Engineer: The site on our target, a DUF493 domain-containing protein from Cytophagales, mixes greasy side chains with charged groups and exposed backbone, across helices, strands and loops. How does a nanobody cover the greasy parts without leaving polar groups short of partners?

The target sequence is MSTDHEEQIARFKEKLEAQHKFPGPYLFKFIVPSAKIAELKGKVLKGVSWIEKPSRNGRFVSLTAKVRVKSSDEVIQVYQKAKEVEGLMSL

The starting nanobody is EVQLVESGGGLVQPGGSLRLSCAASGGTSSSNVVGWFRQAPGKEREFVAAIDTFLGSTAYADSVKGRFTISADNSKNTAYLQMNSLKPEDTAVYYCAKYAGIDPSDWGQGTLVTVSS

Folding the sequences together gives this model.
């Protein structure tokens, strides 16, 4: 809700539009604690095929999905929901 | 190729505080995730903390929760690990690293933290 939050989103949106064409494919990659896999899948990108790769000790998993998105706003909405998952990192 | 340089290690008494820094320079990196790891003598390197410098998300090992705080200053390309209430068990070489996937891909040289009376 802060001005800093709005500025951060605007800067990220500019980076997305400079690096990607919309509409088009986008690669979502997240790292979550292993216990949080179901929570993430329930919050974002329902019905997509995830590629999962566990860390060496199994405590974390990377989840990768290639998804067609209509706009940079759609990407941002996914990230905003994903960050609700405790311990999530975006790659 | 990114270069990572840790600093701020030293000798401190139990209950004391130290702040470690991880300065990044050079290279191009798409990853926003910086982690801290530590390795005590005779032990495997273990995860300590990580920050997503874009989303602001943080993660901590259970052994350091409530005592250590990871943060970042994007204008300086620097991540910090504030270590409070230090214990002898925290003695280790501390490494920062950047993630490009599930495992870190770029590592710093390490900085020694010794907690002893």
């Amino acid at each position: 809700m802060s001005t800093d939050h709005e500025e951060q989103i605007a800067r990220f949106k500019e980076k997305l539009e400079a690096q990607h064409k919309f509409p088009g494919p986008y690669l979502f990659k997240f790292i979550v604690p292993s216990a949080k896999i179901a929570e993430l899948k329930g919050k974002v990108l329902k019905g997509v095929s995830w590629i999962e790769k566990p860390s060496r000790n199994g405590r974390f998993v990377s989840l990768t999905a290639k998804v067609r998105v209509k706009s940079s706003d759609e990407v941002i909405q996914v990230y905003q929901k994903a960050k609700e998952v405790e311990g999530l990192m975006s790659l | 190729e990114v270069q990572l340089v840790e600093s701020g290690g030293g000798l401190v008494q139990p209950g004391g505080s130290l702040r470690l820094s991880c300065a990044a320079s050079g290279g191009t990196s798409s990853s926003n995730v910086v982690g801290w790891f530590r390795q005590a003598p005779g032990k495997e390197r273990e995860f300590v903390a990580a920050i997503d410098t874009f989303l602001g998300s943080t993660a901590y090992a259970d052994s350091v929760k409530g005592r250590f705080t990871i943060s970042a200053d994007n204008s300086k390309n620097t991540a910090y690990l504030q270590m409070n209430s230090l214990k002898p068990e925290d003695t280790a070489v501390y490494y920062c690293a950047k993630y490009a996937g599930i495992d870190p891909s770029d590592w710093g040289q390490g900085t020694l933290v010794t907690v002893s009376s």

Analyst: Every structure and outcome here comes from a model's prediction, and none from an experiment. Numbering is sequential along each chain, with no antibody scheme.

At the start, CDR1's Val33 rests on target Met89 and Leu91. In CDR2, Asp52 and Ser57 hydrogen-bond to that same target loop, while Phe54 and Leu55 reach the helices. CDR3's Ile102 lies against the strands. Each mutant is compared with the parent sequence, the best design so far.

Engineer: What happens with Leu55Tyr and Ala59Leu, both in CDR2?

Analyst: Computed binding goes down sharply. Leu55 lies against target Lys83 and Ser90, and Ala59 grazes target Met89. Both replacements are bulkier, so crowding is plausible, but the mutant has no reliable pose to confirm it.

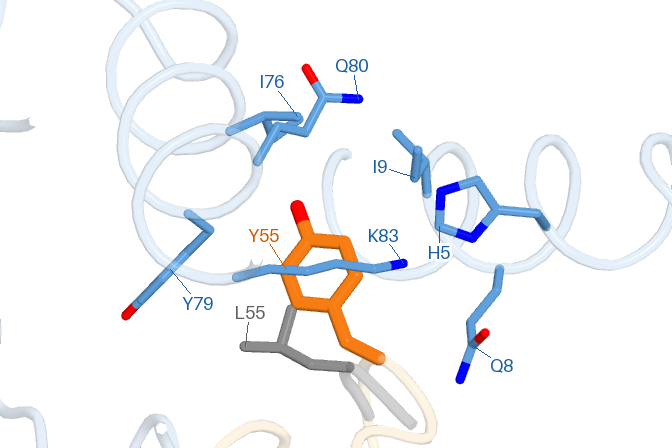
Leu55Tyr near target Tyr79 and Lys83, with the old side chain gray, the new one orange and target residues blue. Only one of the repeated predictions is pictured each time, with dashes for its possible hydrogen bonds; the text follows the consensus of the predictions, so the two can differ.

Engineer: And Phe54Thr with Asp103Ser in CDR3?

Analyst: The calculation strongly disfavors them, and the pose becomes uncertain. Phe54 covers target Phe12, and its backbone hydrogen-bonds to target Gln8. Threonine may be too short to replace the ring, though Asp103, despite lacking a steady contact, could matter too.

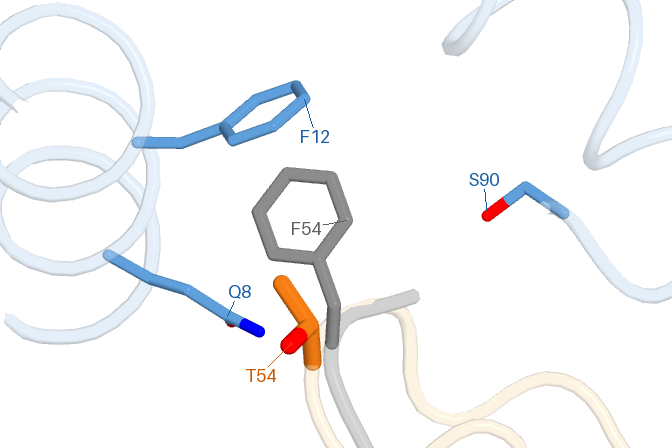
Phe54Thr beside target Gln8, Phe12 and Ser90.

Engineer: What about Phe54Lys with Gly101Trp?

Analyst: This is a far poorer predicted binder, with no dependable placement. Lysine gives up the flat face against target Phe12, while tryptophan adds great bulk where CDR3's Gly101 skims target Ile31 and Leu91. Either could be responsible.

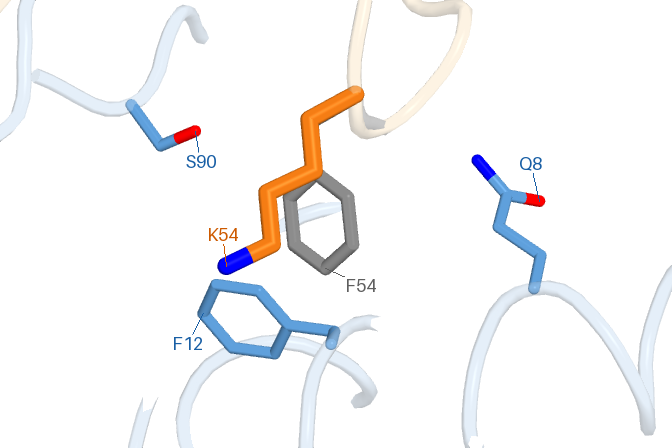
Phe54Lys laid onto the parent's pose, near target Gln8, Phe12 and Ser90.

Engineer: How do Phe54Tyr and Tyr99Trp fare?

Analyst: Together they are predicted to be neutral. Tyr54 keeps target Phe12 and adds target Tyr79, but loses the backbone bond to Gln8. In CDR3, Trp99 only brushes target Ile31 and Leu91, as tyrosine does. These aromatic exchanges seem tolerated, but the parent sequence stays.

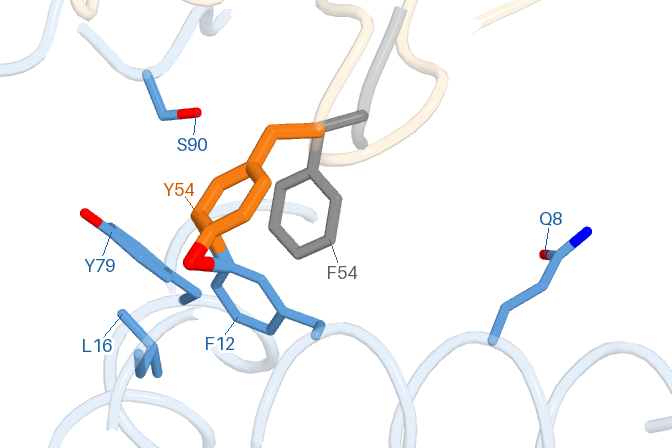
Phe54Tyr among target Gln8, Phe12 and Tyr79.

Engineer: What do Ala50Ser and Asp52Glu do in CDR2?

Analyst: Computed binding falls steeply, and no trustworthy pose emerges. Asp52 sits on target Met89 and hydrogen-bonds to both the backbone and side chain of Ser90. Glutamate keeps the charge but may overshoot those partners. Ser50 also brings a hydroxyl to the edge of greasy Met89.

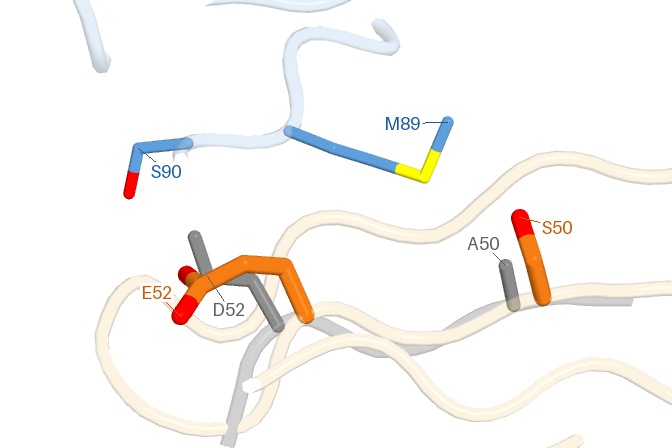
Asp52Glu and Ala50Ser beside target Met89 and Ser90.

Engineer: Take Val33Pro with Phe54Arg.

Analyst: That is a better predicted binder, and it becomes the parent sequence. Pro33 keeps valine's contacts with target Met89 and Leu91. Arg54 still lies on target Phe12 and trades the Gln8 bond for hydrogen bonds to target Ser90 and the Leu91 backbone. Its flat guanidinium group can both cover a ring and donate hydrogen bonds, which may help, though neither swap is isolated.

Elsewhere, framework Phe47 gains contact with target Phe60, Ala50 with target Met89, and Ala59 with target Gly87, while Leu55 leaves target Ser90.

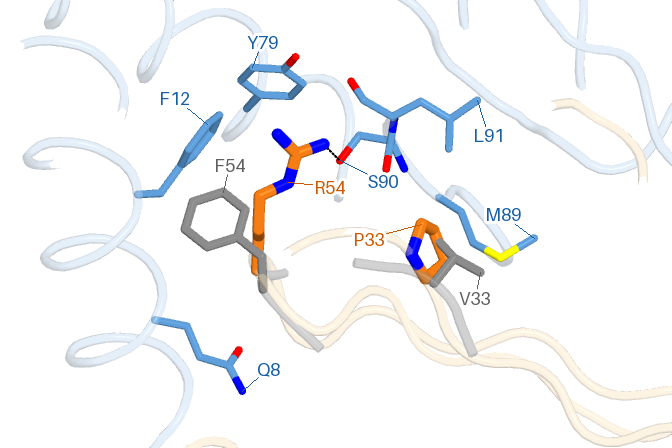
Phe54Arg and Val33Pro with target Phe12, Met89, Ser90 and Leu91.

Engineer: From there, what about Arg54Ser and Asp103Leu?

Analyst: They are predicted to be strongly deleterious, leaving the pose unresolved. Serine probably cannot span target Phe12, Ser90 and Leu91. In this parent, Asp103 lies against target Ser55 and hydrogen-bonds to the Arg56 backbone, a bond that leucine's side chain cannot make.

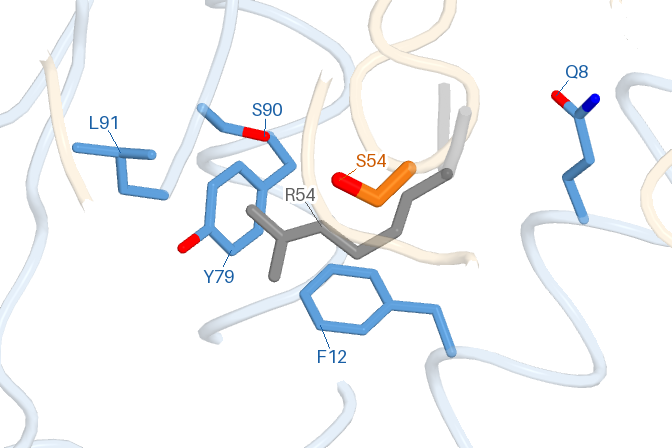
Arg54Ser laid onto the parent's pose, near target Phe12, Ser90 and Leu91.

Engineer: Suppose Asp103Leu comes with Tyr99Arg instead?

Analyst: Again computed binding drops heavily, without a credible pose. Tyr99 now rests on target Met89, and arginine would put a charge against that nonpolar side chain. Asp103Leu is a recurring suspect, but never appears alone.

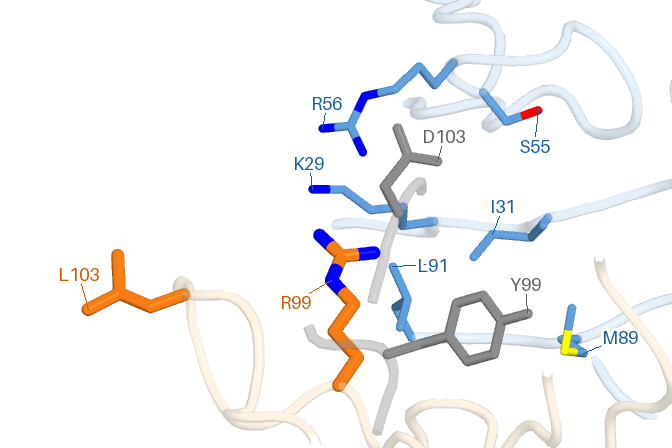
Tyr99Arg and Asp103Leu laid onto the parent's pose, near target Ser55, Arg56 and Met89.

Engineer: And Arg54Ser with Asp103Tyr?

Analyst: This mutant is also heavily disfavored by the calculation, and its placement is uncertain. It gives up arginine's reach to target Ser90 and Leu91, and puts a large neutral ring where a small acid meets the target's Arg56 loop. Both may cost something.

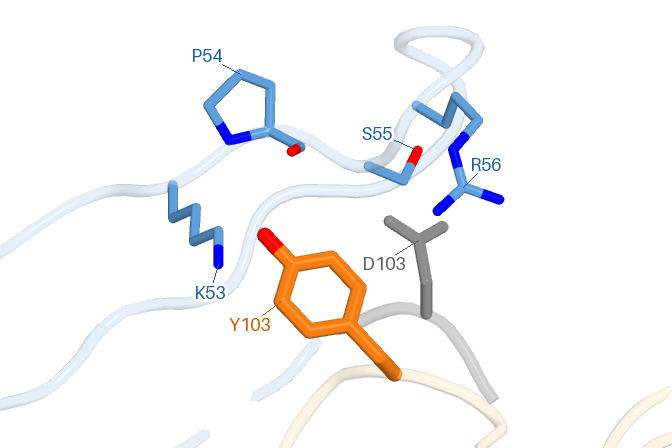
Asp103Tyr laid onto the parent's pose, beside target Ser55 and Arg56.

Engineer: How about Asp52Gln with Leu55Val?

Analyst: The result is a much poorer predicted binder with no settled pose. Glutamine lengthens and neutralizes the partner of target Ser90. Leu55 here contacts target Tyr79 and Lys83, with a backbone hydrogen bond to the latter, and valine may fill that space less well.

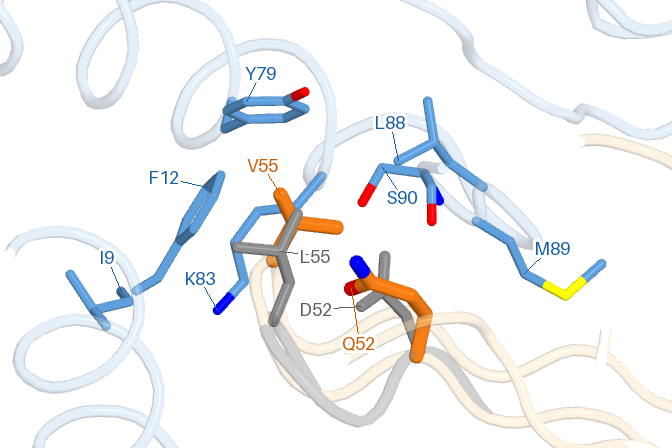
Leu55Val and Asp52Gln laid onto the parent's pose, near target Tyr79, Lys83 and Ser90.

Engineer: What comes of Pro33Ser and Gly56Ser?

Analyst: Computed binding goes far down, and the model cannot place the nanobody reliably. Serine offers less nonpolar surface than proline to target Met89 and Leu91. CDR2's Gly56 has no steady contact, so any cost there might come from loop shape.

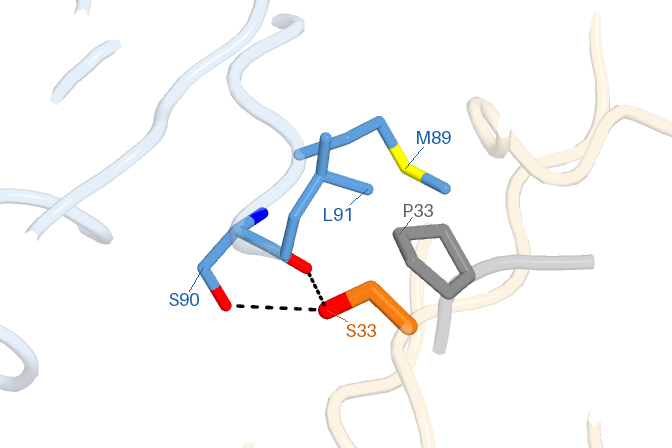
Pro33Ser beside target Met89, Ser90 and Leu91.

Engineer: Consider Ile102Leu with Asp103Tyr.

Analyst: The pair is predicted to be highly deleterious, with the pose in doubt. Ile102 fits among target Ile31, Lys53, Ser55, Phe60, Val61 and Ser62. Leucine has the same size but branches farther from the backbone, which may fit poorly. Losing Asp103 clouds that reading.

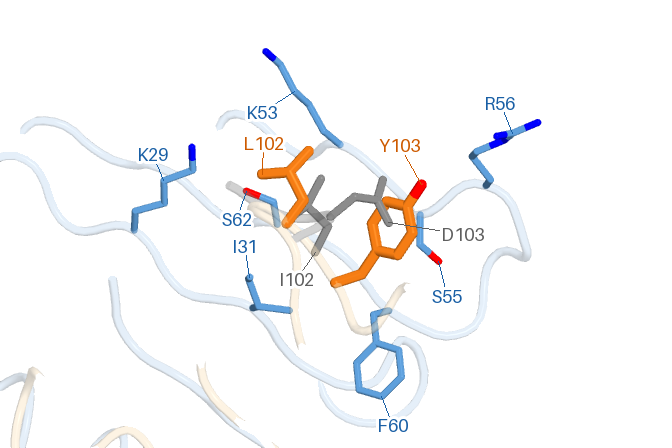
Ile102Leu and Asp103Tyr near target Ile31, Ser55, Arg56 and Phe60.

Engineer: What of Arg54Thr and Gly101Pro?

Analyst: The calculation strongly disfavors them and gives no firm pose. Threonine likely falls short of arginine's partners, target Phe12, Ser90 and Leu91. Proline could also distort CDR3 where glycine passes target Ile31.

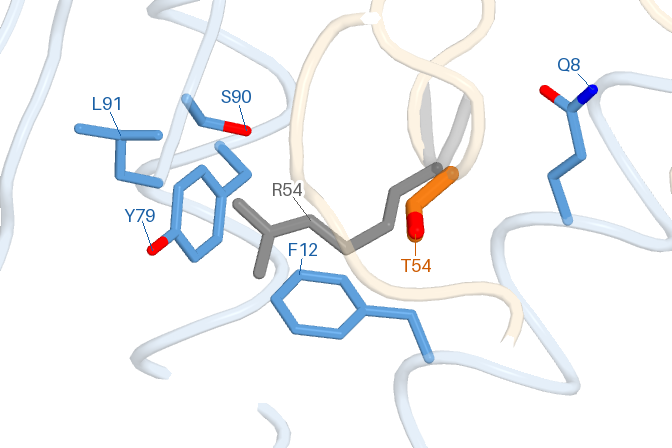
Arg54Thr laid onto the parent's pose, near target Phe12, Ser90 and Leu91.

Engineer: And Pro33Tyr with Asp103Ser?

Analyst: They make a far poorer predicted binder, lacking a convincing pose. Tyrosine may be too large for proline's spot against target Met89 and Leu91, and serine may not preserve aspartate's bond to the target Arg56 backbone.

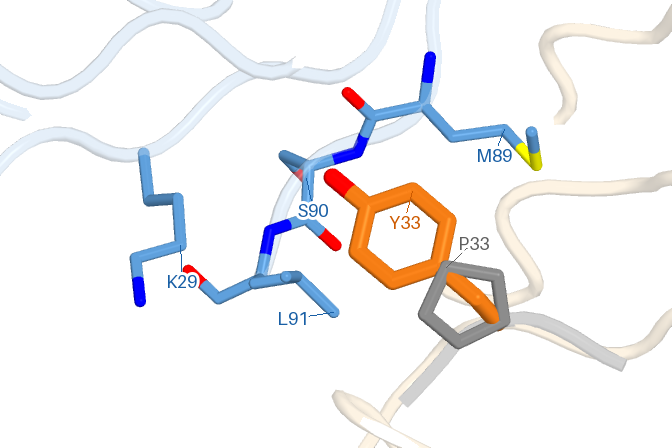
Pro33Tyr laid onto the parent's pose, beside target Met89 and Leu91.

Engineer: Where do Tyr99Gly and Gly101Glu lead?

Analyst: To a large fall in computed binding, and an undetermined pose. Glycine removes the ring lying on target Met89, and glutamate brings a charge toward target Ile31 and Leu91. Both seem ill suited to a greasy patch.

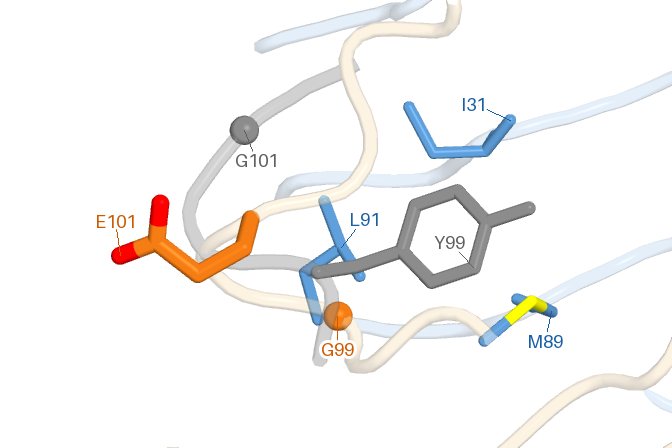
Tyr99Gly and Gly101Glu near target Ile31, Met89 and Leu91.

Engineer: What about Leu55Ile with Ala100Ser?

Analyst: Computed binding goes up, and both swaps enter the parent sequence. Ile55 keeps target Tyr79 and the backbone bond to Lys83, while its packing shifts from Lys83 to Phe12. Arg54 gains a hydrogen bond to target Tyr79. In CDR3, Ser100 just grazes target Leu91, like alanine. A closer fit to the helices is a plausible reason, but the swaps are not separated.

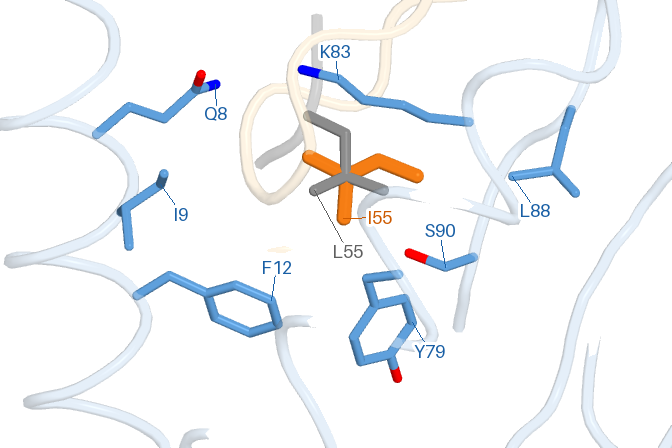
Leu55Ile among target Phe12, Tyr79 and Lys83.

Engineer: How does that parent respond to Asp52Asn and Ile55Tyr?

Analyst: The swaps are predicted to be severely deleterious, and no dependable pose remains. Asparagine keeps aspartate's size but turns an acceptor into a donor, perhaps upsetting the bonds to target Ser90. Tyrosine may crowd isoleucine's space by target Phe12 and Tyr79.

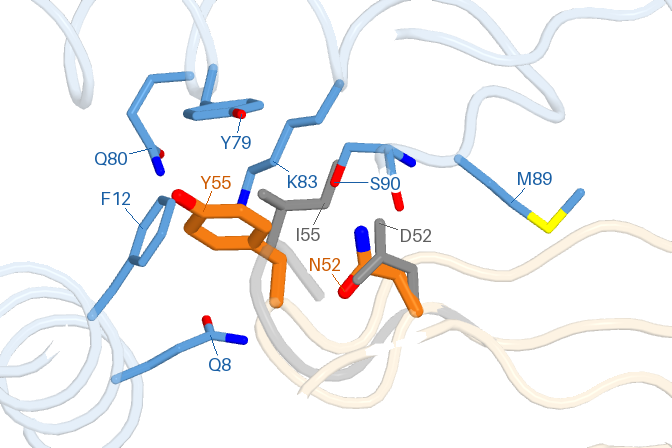
Ile55Tyr and Asp52Asn laid onto the parent's pose, near target Phe12, Tyr79 and Ser90.

Engineer: And Pro33Thr with Ile102Leu?

Analyst: That mutant is a much poorer predicted binder, with no clear placement. Threonine adds a hydroxyl where proline now meets target Met89 and Ser90. Leucine again moves the branch point against target Phe60, Val61 and Ser62. Either might disturb a close fit.

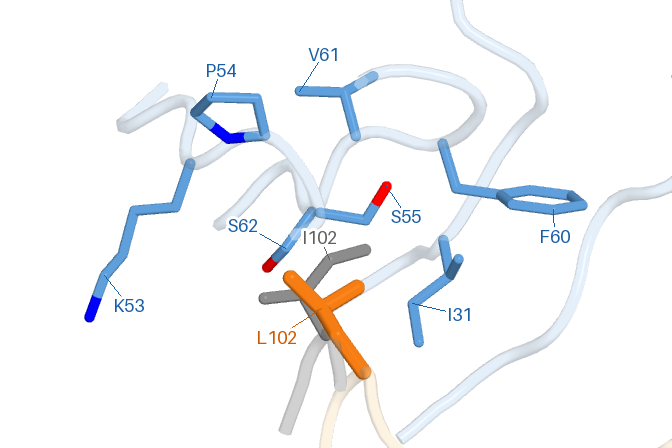
Ile102Leu among target Ile31, Phe60, Val61 and Ser62.

Engineer: What happens with Ser57Ala and Ile102Val?

Analyst: The calculation favors this mutant, which becomes the parent sequence. Val102 keeps target Ser55, Phe60, Val61 and Ser62, and exchanges Ile31 for Pro54. It shares isoleucine's branching next to the backbone, which may suit this surface. Ala57 loses serine's hydrogen bond to the target Leu88 backbone and only brushes Lys83 and Leu88, while binder Thr53 loses a backbone bond to target Gln8. The contacts alone do not explain the gain.

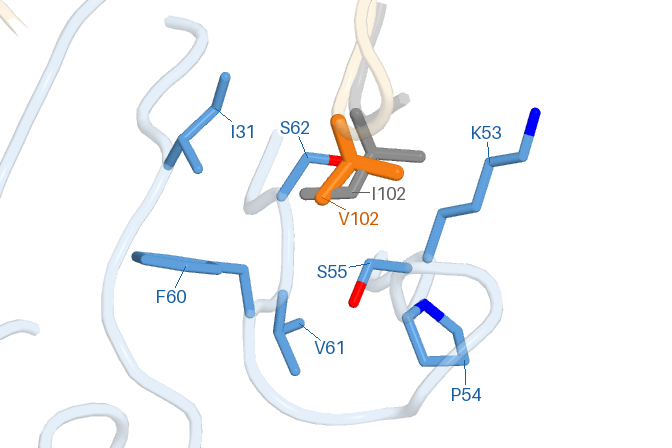
Ile102Val among target Pro54, Ser55, Phe60, Val61 and Ser62.

Engineer: Which design is best overall?

Analyst: That one, carrying Val33Pro, Phe54Arg, Leu55Ile, Ser57Ala, Ala100Ser and Ile102Val. It is a far better predicted binder than the start, with a confidently modelled interface.

Its sequence is EVQLVESGGGLVQPGGSLRLSCAASGGTSSSNPVGWFRQAPGKEREFVAAIDTRIGATAYADSVKGRFTISADNSKNTAYLQMNSLKPEDTAVYYCAKYSGVDPSDWGQGTLVTVSS

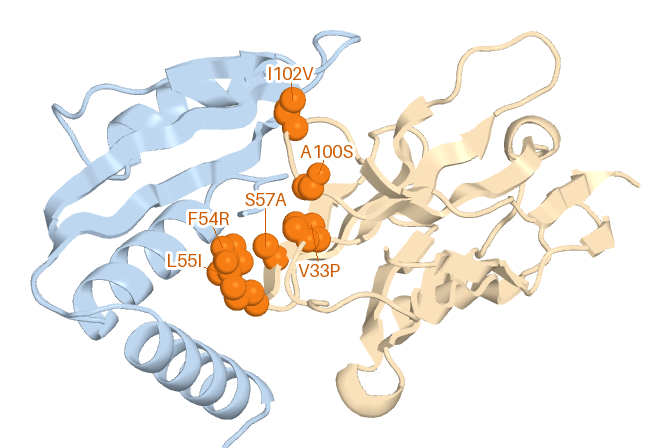
The whole final complex, with the target pale blue, the binder pale orange and side chains that differ from the start as orange spheres.

Engineer: So what does this target want from a binder?

Analyst: The predictions favor nonpolar cover for target Met89, from a compact Pro33, Ala50 and an aromatic at 99, with Asp52 hydrogen-bonding to target Ser90. At the helices, they favor Arg54, which covers target Phe12 while bonding to Tyr79, Ser90 and Leu91. Beside it, Ile55 rests on target Tyr79, and the binder's backbone at 55 and 56 bonds to target Gln8.

On the strands, they favor valine or isoleucine at 102, with Asp103 bonding to the target Arg56 backbone. The framework contributes Phe47 against target Phe60 and a salt bridge from Lys65 to target Glu86.

Since the swaps come in pairs, the warnings are inferences. The predictions point away from replacing Asp52, Gly101 or Asp103, and from short side chains or lysine at 54. They also disfavor polar or bulky residues at 33, tyrosine or valine at 55, glycine or arginine at 99, and leucine at 102.